Biochemist: A tyrosine on a loop, with a leucine and a proline for company, marks this site on a bacterial EVE domain-containing protein. Facing it is a 90-residue helical minibinder.

The target is: MAYWLVKSEPSAWSWQQQVAKGAKGEAWTGVRNFTARQNLVAMKKGDQAFFYHSNEGKEIVGIAEIIREAYPDPTDKTGRFVCVDIKADKPLKTPVTIAAVKADKRLADMALVKYSRLSVQPVTPAEWKMVCKMGGL

The starting binder is: QELERIRRQIRLIRQVIRLRRQRPSPDVPPSDEELDAAIPAAARLSLQPGMEAEQMVEAGAEGDPRYQSLRATHDELREADQELRRLRAQ

Structure prediction before any mutation:
């Protein structure tokens, strides 16, 4: 099992909207960064991802599960990019802000800290465990 | 330099892959635990060359030999990640 983090602007697609889709989930479309694309390609069904509210929220709010592995993004006219399908698994009991992540020395190398422009990122098992604990899980 | 450090790590990861393919039993190193450590390492190492290559595309510098080097390094790490995951699933 691998761990990831995906970013969404809550005004475009919020955690609450993701939860409302239920078990059917939603296609994670619109990824146009090459490195993020390659991370989507690496995802396997059953992998877990932190759901991060970017811009306005700047916090990890929940855990999603990958339910469909990468396929052509239907919103991409070029055919170059892919999406996965995710569903909401569970909310964090306490959202974990990027400020809290940056304040923890054990998370200094986390991709969320180092690569602000990367919307789909790997998370190590150690980082996953620490952030889940910070989030009350 | 950073790219040279990453390439040295690729060689180490490739050695893990080679040894895992050849091992006579599940208990002989590299173990499942060692693969579990190597997988996130490969994924993490791919980020810098990938992001730098993307910055070069944004700047219109795709003709620069450094761009090809960054793409090749990124692609090698993605291939290593895929192979580690395949071997782990066996």
């Amino acid at each position: 099992m691998a761990y990831w983090l995906v970013k969404s602007e809550p005004s475009a697609w919020s955690w609450q909207q993701q939860v409302a889709k239920g078990a059917k989930g939603e296609a994670w479309t619109g990824v146009r960064n090459f490195t993020a694309r390659q991370n989507l390609v690496a995802m396997k069904k059953g992998d877990q991802a932190f759901f991060y509210h970017s811009n306005e929220g700047k916090e990890i709010v929940g855990i999603a599960e990958i339910i469909r592995e990468a396929y052509p993004d239907p919103t991409d006219k070029t055919g170059r990019f892919v999406c996965v399908d995710i569903k909401a698994d569970k909310p964090l009991k306490t959202p974990v802000t990027i400020a809290a992540v940056k304040a923890d020395k054990r998370l200094a190398d986390m991709a969320l800290v180092k690569y602000s422009r990367l919307s789909v990122q790997p998370v190590t098992p150690a980082e996953w465990k620490m952030v889940c604990k910070m989030g009350g899980l | 330099q950073e790219l040279e450090r990453i390439r040295r790590q690729i060689r180490l990861i490739r050695q893990v892959i080679r040894l895992r393919r050849q091992r006579p039993s599940p208990d002989v190193p590299p173990s499942d635990e060692e693969l579990d450590a190597a997988i996130p390492a490969a994924a993490r190492l791919s980020l810098q060359p990938g992001m730098e290559a993307e910055q070069m595309v944004e700047a219109g510098a795709e003709g620069d030999p450094r761009y090809q080097s960054l793409r090749a390094t990124h692609d090698e790490l993605r291939e290593a990640d895929q192979e580690l995951r395949r071997l782990r699933a066996q």

How do they meet?

Structural biologist: All structures and binding effects here are computed from modelled interfaces, not measured. On the binder's second helix, Leu47 rests against that tyrosine, Tyr115, and its companions Leu118 and Pro122. Binder Arg44 and Glu58 form salt bridges on either side, while the third helix runs along target Phe34, Gln38 and Asn39. This design is our first baseline, and any step that improves on the baseline replaces it.

Biochemist: True or false: changing binder leucine 47 to isoleucine weakens binding.

Structural biologist: True, it is predicted to be weaker. Leucine nestles against target Tyr115, Leu118 and Pro122, whereas the variant has no reliable placement. Isoleucine is just as greasy but branches nearer the backbone, so shape probably matters here.

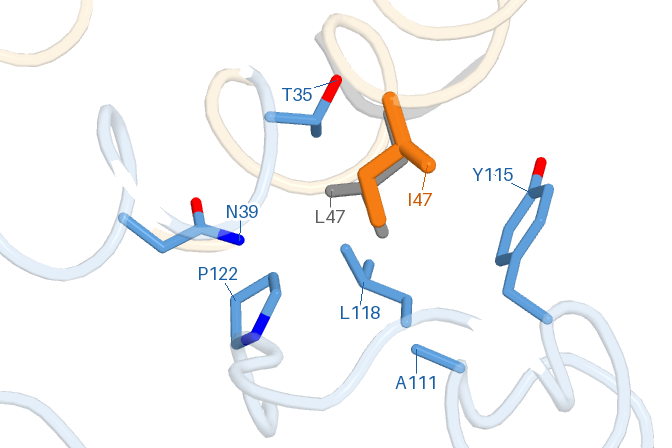
Binder leucine 47 (gray) to isoleucine (orange), with target residues including Tyr115, Leu118 and Pro122 in blue. The close-ups each come from a single predicted structure, whose polar contacts are dashed; a bond that most other predictions lack is treated as absent in the text.

Biochemist: Suppose the substitution is leucine 47 to aspartate. Is this a poorer binder?

Structural biologist: Yes, a far poorer one in the prediction, with no convincing bound arrangement. A short, charged side chain would presumably pay to shed its water without replacing leucine's hydrophobic packing.

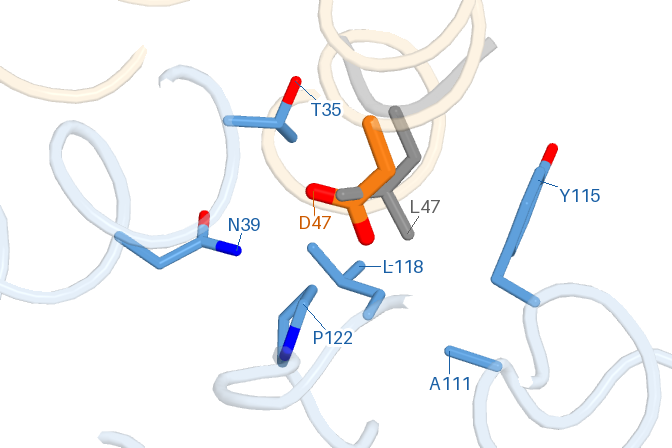
Binder leucine 47 to aspartate, overlaid on the baseline pose beside target Tyr115, Leu118 and Pro122.

Biochemist: Should leucine 47 to asparagine count as a gain of binding?

Structural biologist: No, it loses a great deal of predicted binding, and its placement is uncertain too. Asparagine is neutral and roughly leucine's shape, which suggests that polarity is unwelcome on this patch even without a charge.

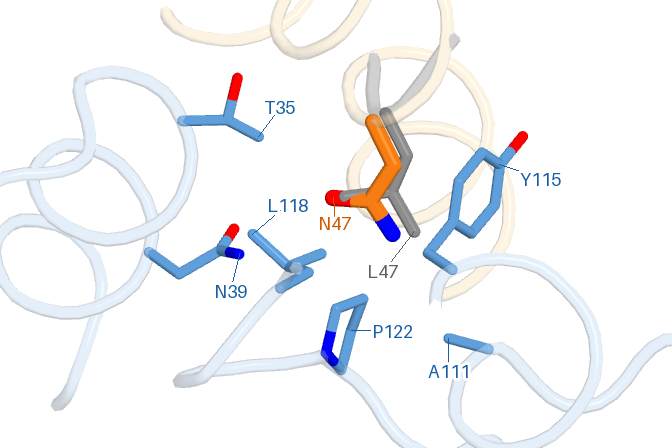
Binder leucine 47 to asparagine, overlaid on the baseline pose beside target Tyr115, Leu118 and Pro122.

Biochemist: Does leucine 47 to tyrosine favour binding or disfavour it?

Structural biologist: It strongly disfavours it in the model, and no trustworthy complex emerges. The long, rigid side chain may not fit where leucine does, among target Tyr115, Leu118 and Pro122. The binder keeps Leu47.

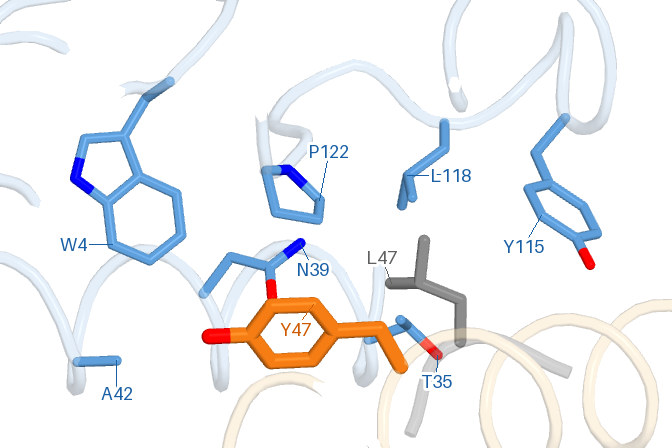
Binder leucine 47 to tyrosine, with target residues including Tyr115, Leu118 and Pro122.

Biochemist: With glutamate 54 changed to tyrosine, would the binder lose its grip?

Structural biologist: Yes, its predicted grip loosens sharply. Glu54, on the second helix, only brushes target Arg32, Asn33 and Phe34, so there is little contact to lose. The variant cannot be placed with confidence, and crowding by the ring is only a possible explanation.

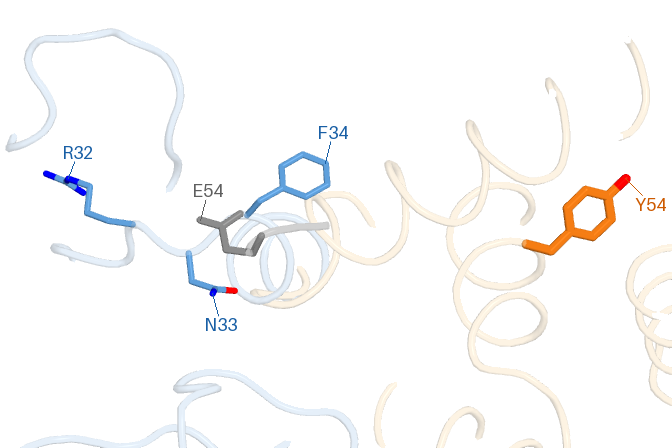
Binder glutamate 54 to tyrosine, superimposed on the baseline pose near target Arg32, Asn33 and Phe34.

Biochemist: On the third helix, does arginine 78 to phenylalanine reduce the binder's affinity?

Structural biologist: No, predicted affinity increases. Arginine hydrogen-bonds to target Asn39, while phenylalanine lies against Gln38 and Val41 on a target helix. Covering that surface with a ring seems worth more than the hydrogen bond, even though binder Met51 loses its packing against target Tyr115. Phe78 joins the baseline.

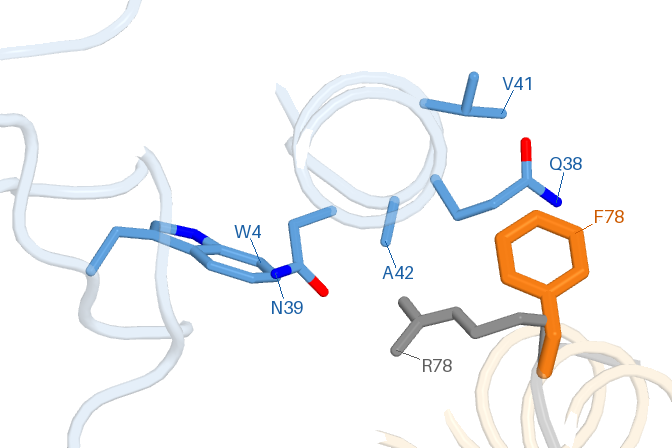
Binder arginine 78 to phenylalanine, with target residues including Gln38, Asn39 and Val41.

Biochemist: True or false: glutamine 48 to asparagine makes this new baseline a weaker binder.

Structural biologist: True, much weaker by prediction, with no dependable pose. Binder Gln48 only grazes target Tyr115, so the contacts don't explain the loss. Asparagine is a poorer helix former and might unsettle the second helix.

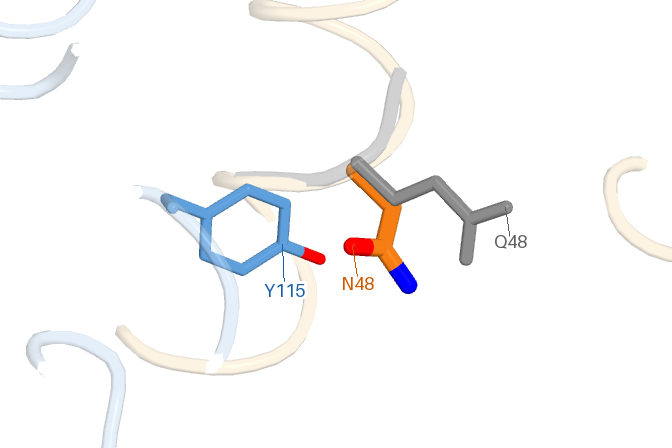
Binder glutamine 48 to asparagine, overlaid on the baseline pose beside target Tyr115.

Biochemist: Suppose the binder carries glutamine 82 to isoleucine. Does it bind more poorly?

Structural biologist: Yes, it is expected to bind far more poorly. Gln82, on the third helix, rests on target Ala42. With isoleucine the binder sits differently, and the new side chain meets target Arg80. That contact belongs to another arrangement, so it is no addition to the existing interface. Gln82 stays.

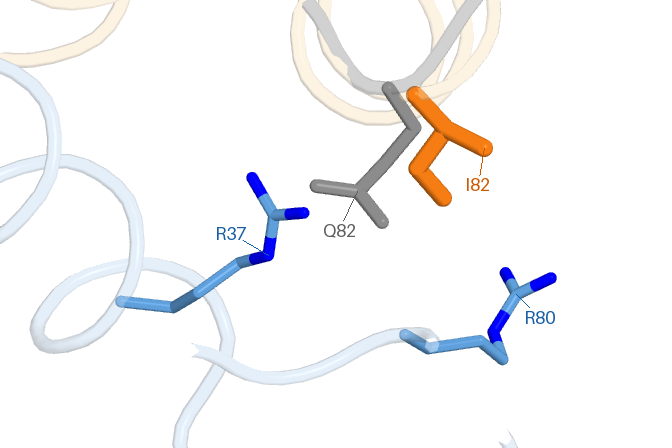
Binder glutamine 82 to isoleucine, with the baseline laid onto the variant's pose near target Arg37 and Arg80.

Biochemist: Is methionine 51 to serine a gain-of-binding substitution?

Structural biologist: No, computed binding falls steeply. In the baseline, binder Met51 reaches from the second helix to target Thr35 and Leu118. Serine is probably too short and polar to fill that space, and the variant finds no clear position.

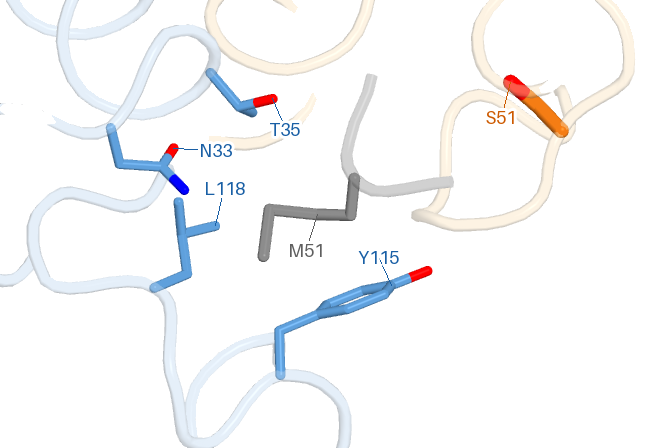
Binder methionine 51 to serine, overlaid on the baseline pose near target Asn33, Thr35, Tyr115 and Leu118.

Biochemist: Does binder leucine 47 to phenylalanine help binding or hinder it?

Structural biologist: It hinders predicted binding greatly, and the docking becomes uncertain. Phenylalanine lacks tyrosine's hydroxyl yet also fails to replace leucine against target Tyr115, Leu118 and Pro122. I infer that the patch selects for size and shape as well as hydrophobicity.

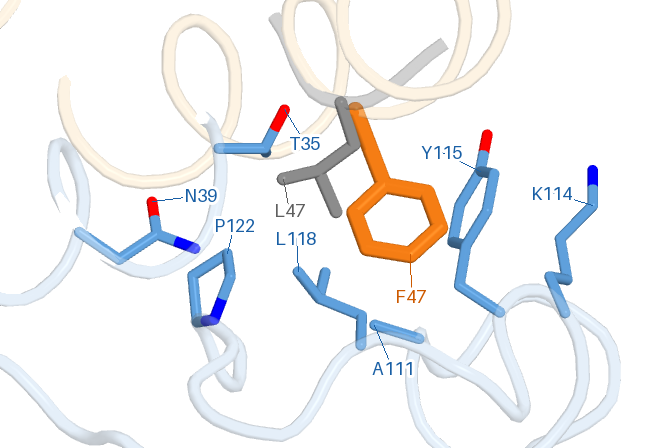
Binder leucine 47 to phenylalanine, superimposed on the baseline pose beside target Tyr115, Leu118 and Pro122.

Biochemist: Would glutamate 54 to tryptophan loosen the binder's grip?

Structural biologist: Yes, the modelled grip is far looser. In the current baseline Glu54 leans on target Asn33, while the tryptophan variant has no credible pose. As with tyrosine, a large ring may simply lack room.

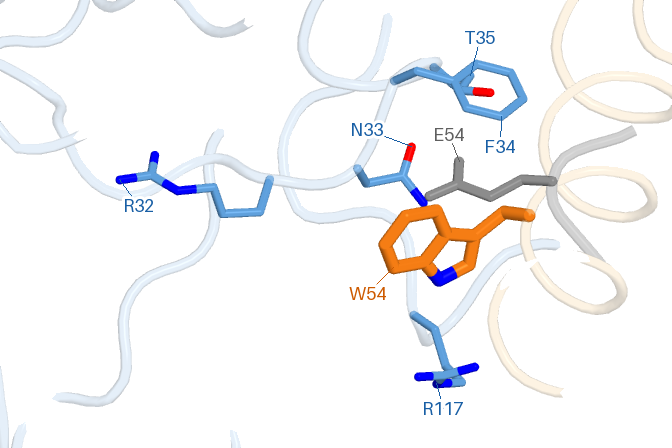
Binder glutamate 54 to tryptophan, with target residues including Asn33, Phe34 and Thr35.

Biochemist: Does arginine 85 to leucine lower the binder's affinity?

Structural biologist: Yes, predicted affinity drops a long way. Arg85, late in the third helix, lies against target Trp4 and forms a salt bridge with the target's Asp47. Leucine merely skims target Arg37 and Val82, with the binder in a different pose. Arginine's reach and charge may help hold this end in place, and it is retained.

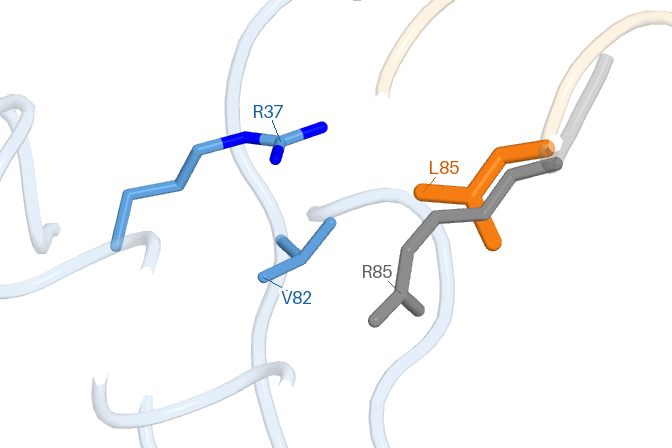
Binder arginine 85 to leucine, with the baseline laid onto the variant's pose near target Arg37 and Val82.

Biochemist: True or false: glutamate 54 to aspartate weakens the binder.

Structural biologist: False, it is predicted to bind more strongly. Where glutamate just rests against target Asn33, aspartate hydrogen-bonds to Asn33 and to both the side chain and backbone of Thr35. The charge is unchanged, but one methylene fewer appears to put the carboxylate where those donors can reach it. A snug polar niche would also account for the results with rings. The baseline now carries Asp54 and Phe78.

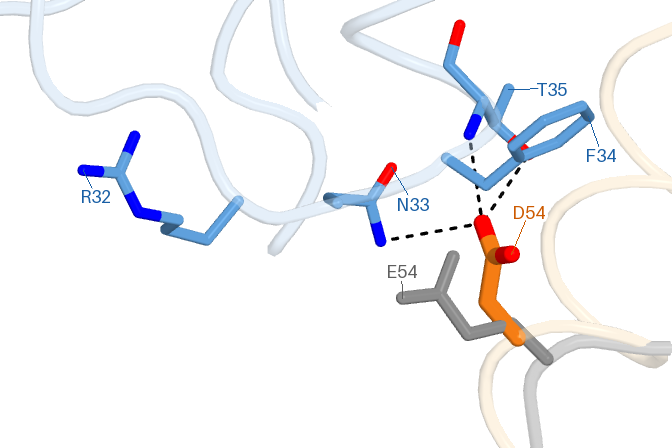
Binder glutamate 54 to aspartate, with target Arg32, Asn33, Phe34 and Thr35.

Biochemist: Suppose we add arginine 44 to glutamate. Is the binder poorer for it?

Structural biologist: Yes, far poorer in the model. Arg44 forms a salt bridge with target Glu127, hydrogen-bonds to the backbones of Asp109 and Pro122, and lies against Met110. Glutamate makes only glancing contact with target Asp109 and Thr124. It cannot donate those hydrogen bonds, and the acidic neighbours probably repel it. Binder His74 gains packing against target Phe34, but that doesn't compensate, so Arg44 stays.

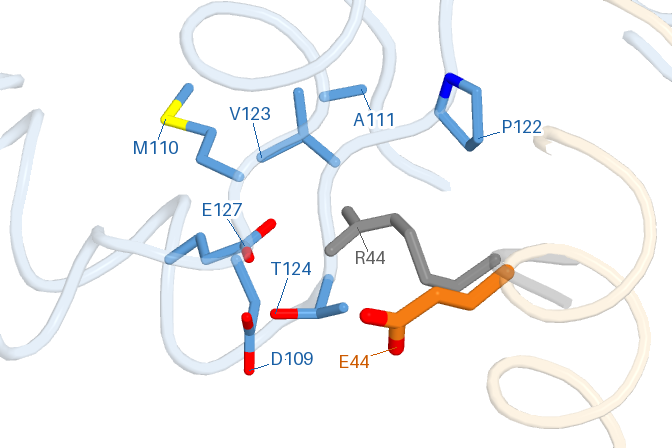
Binder arginine 44 to glutamate, with target residues including Asp109, Met110, Pro122 and Glu127.

Biochemist: Should glutamine 48 to tryptophan be considered a gain of binding?

Structural biologist: Yes, it gains predicted binding. Like glutamine, tryptophan hardly reaches target Tyr115, so the contacts offer no explanation. Both suit a helix better than asparagine does, but that doesn't say why tryptophan comes out ahead. Binder Trp48 is carried forward.

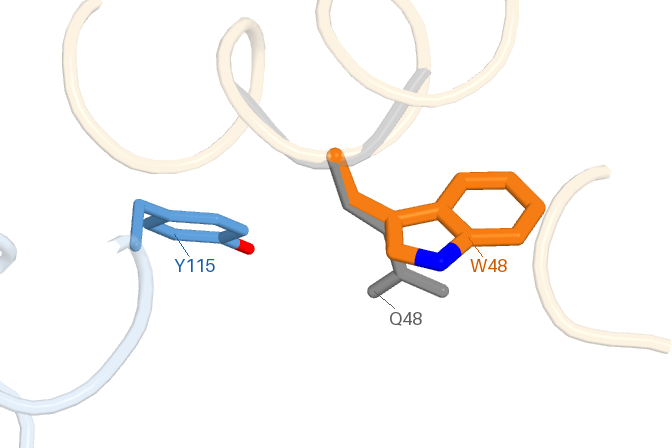
Binder glutamine 48 to tryptophan, beside target Tyr115.

Biochemist: Does binder phenylalanine 78 to isoleucine favour binding or disfavour it?

Structural biologist: It disfavours it, according to the prediction. The ring's packing against target Gln38 and Val41 disappears, and isoleucine makes no consistent contact in its place. Binder Met51 also loses a contact with target Arg117. Arginine and phenylalanine both reach the target from here, so isoleucine is probably too short. Phe78 stays.

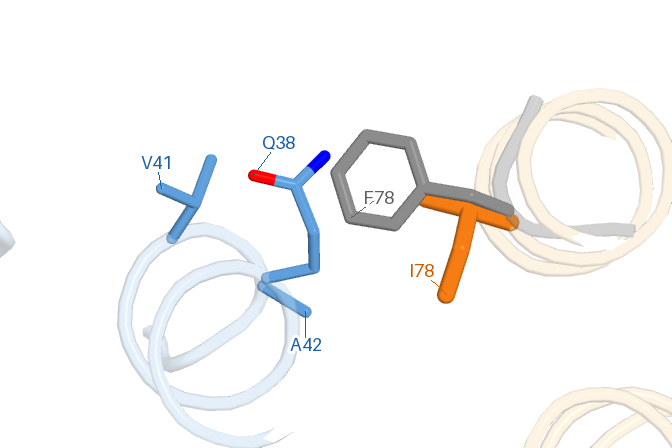
Binder phenylalanine 78 to isoleucine, with target Gln38, Val41 and Ala42.

Biochemist: Which design is best overall?

Structural biologist: The one combining arginine 78 to phenylalanine, glutamate 54 to aspartate and glutamine 48 to tryptophan. It is predicted to bind far better than the start, with a confidently modelled interface.

Its sequence is: QELERIRRQIRLIRQVIRLRRQRPSPDVPPSDEELDAAIPAAARLSLWPGMEADQMVEAGAEGDPRYQSLRATHDELFEADQELRRLRAQ

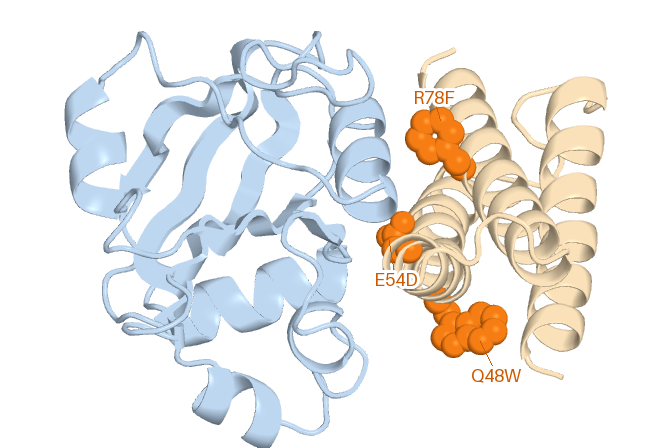
The whole final complex, with the target pale blue, the binder pale orange and the substituted Trp48, Asp54 and Phe78 as orange spheres.

Biochemist: So what does this target want from a binder?

Structural biologist: The predictions favour a closely fitted hydrophobic centre on the second helix. That means leucine at 47 against target Tyr115, Leu118 and Pro122, and a long nonpolar side chain such as methionine at 51. Binder Pro40 and Ala43 extend the packing, though neither is varied here.

Around that centre they favour well-matched polar groups: arginine at 44 for target Glu127 and the nearby backbone, and a short aspartate at 54 for target Asn33 and Thr35. Binder Glu58 pairs with target Arg117, and the backbone of binder Gly50 bonds to target Thr35, both untested.

On the third helix they favour phenylalanine at 78 over target Gln38 and Val41, alongside packing by binder Arg71 and His74. They also prefer keeping binder Gln82 and Arg85, although neither is among the final design's main contacts, and tryptophan at 48, for reasons that remain unclear.

The binder changes they disfavour are polar, aromatic or beta-branched replacements at 47, large rings at 54, a negative charge at 44, asparagine at 48, serine at 51, isoleucine at 78 or 82, and leucine at 85. A hydrophobic side chain seems to serve this interface best where its length and shape match the surface opposite.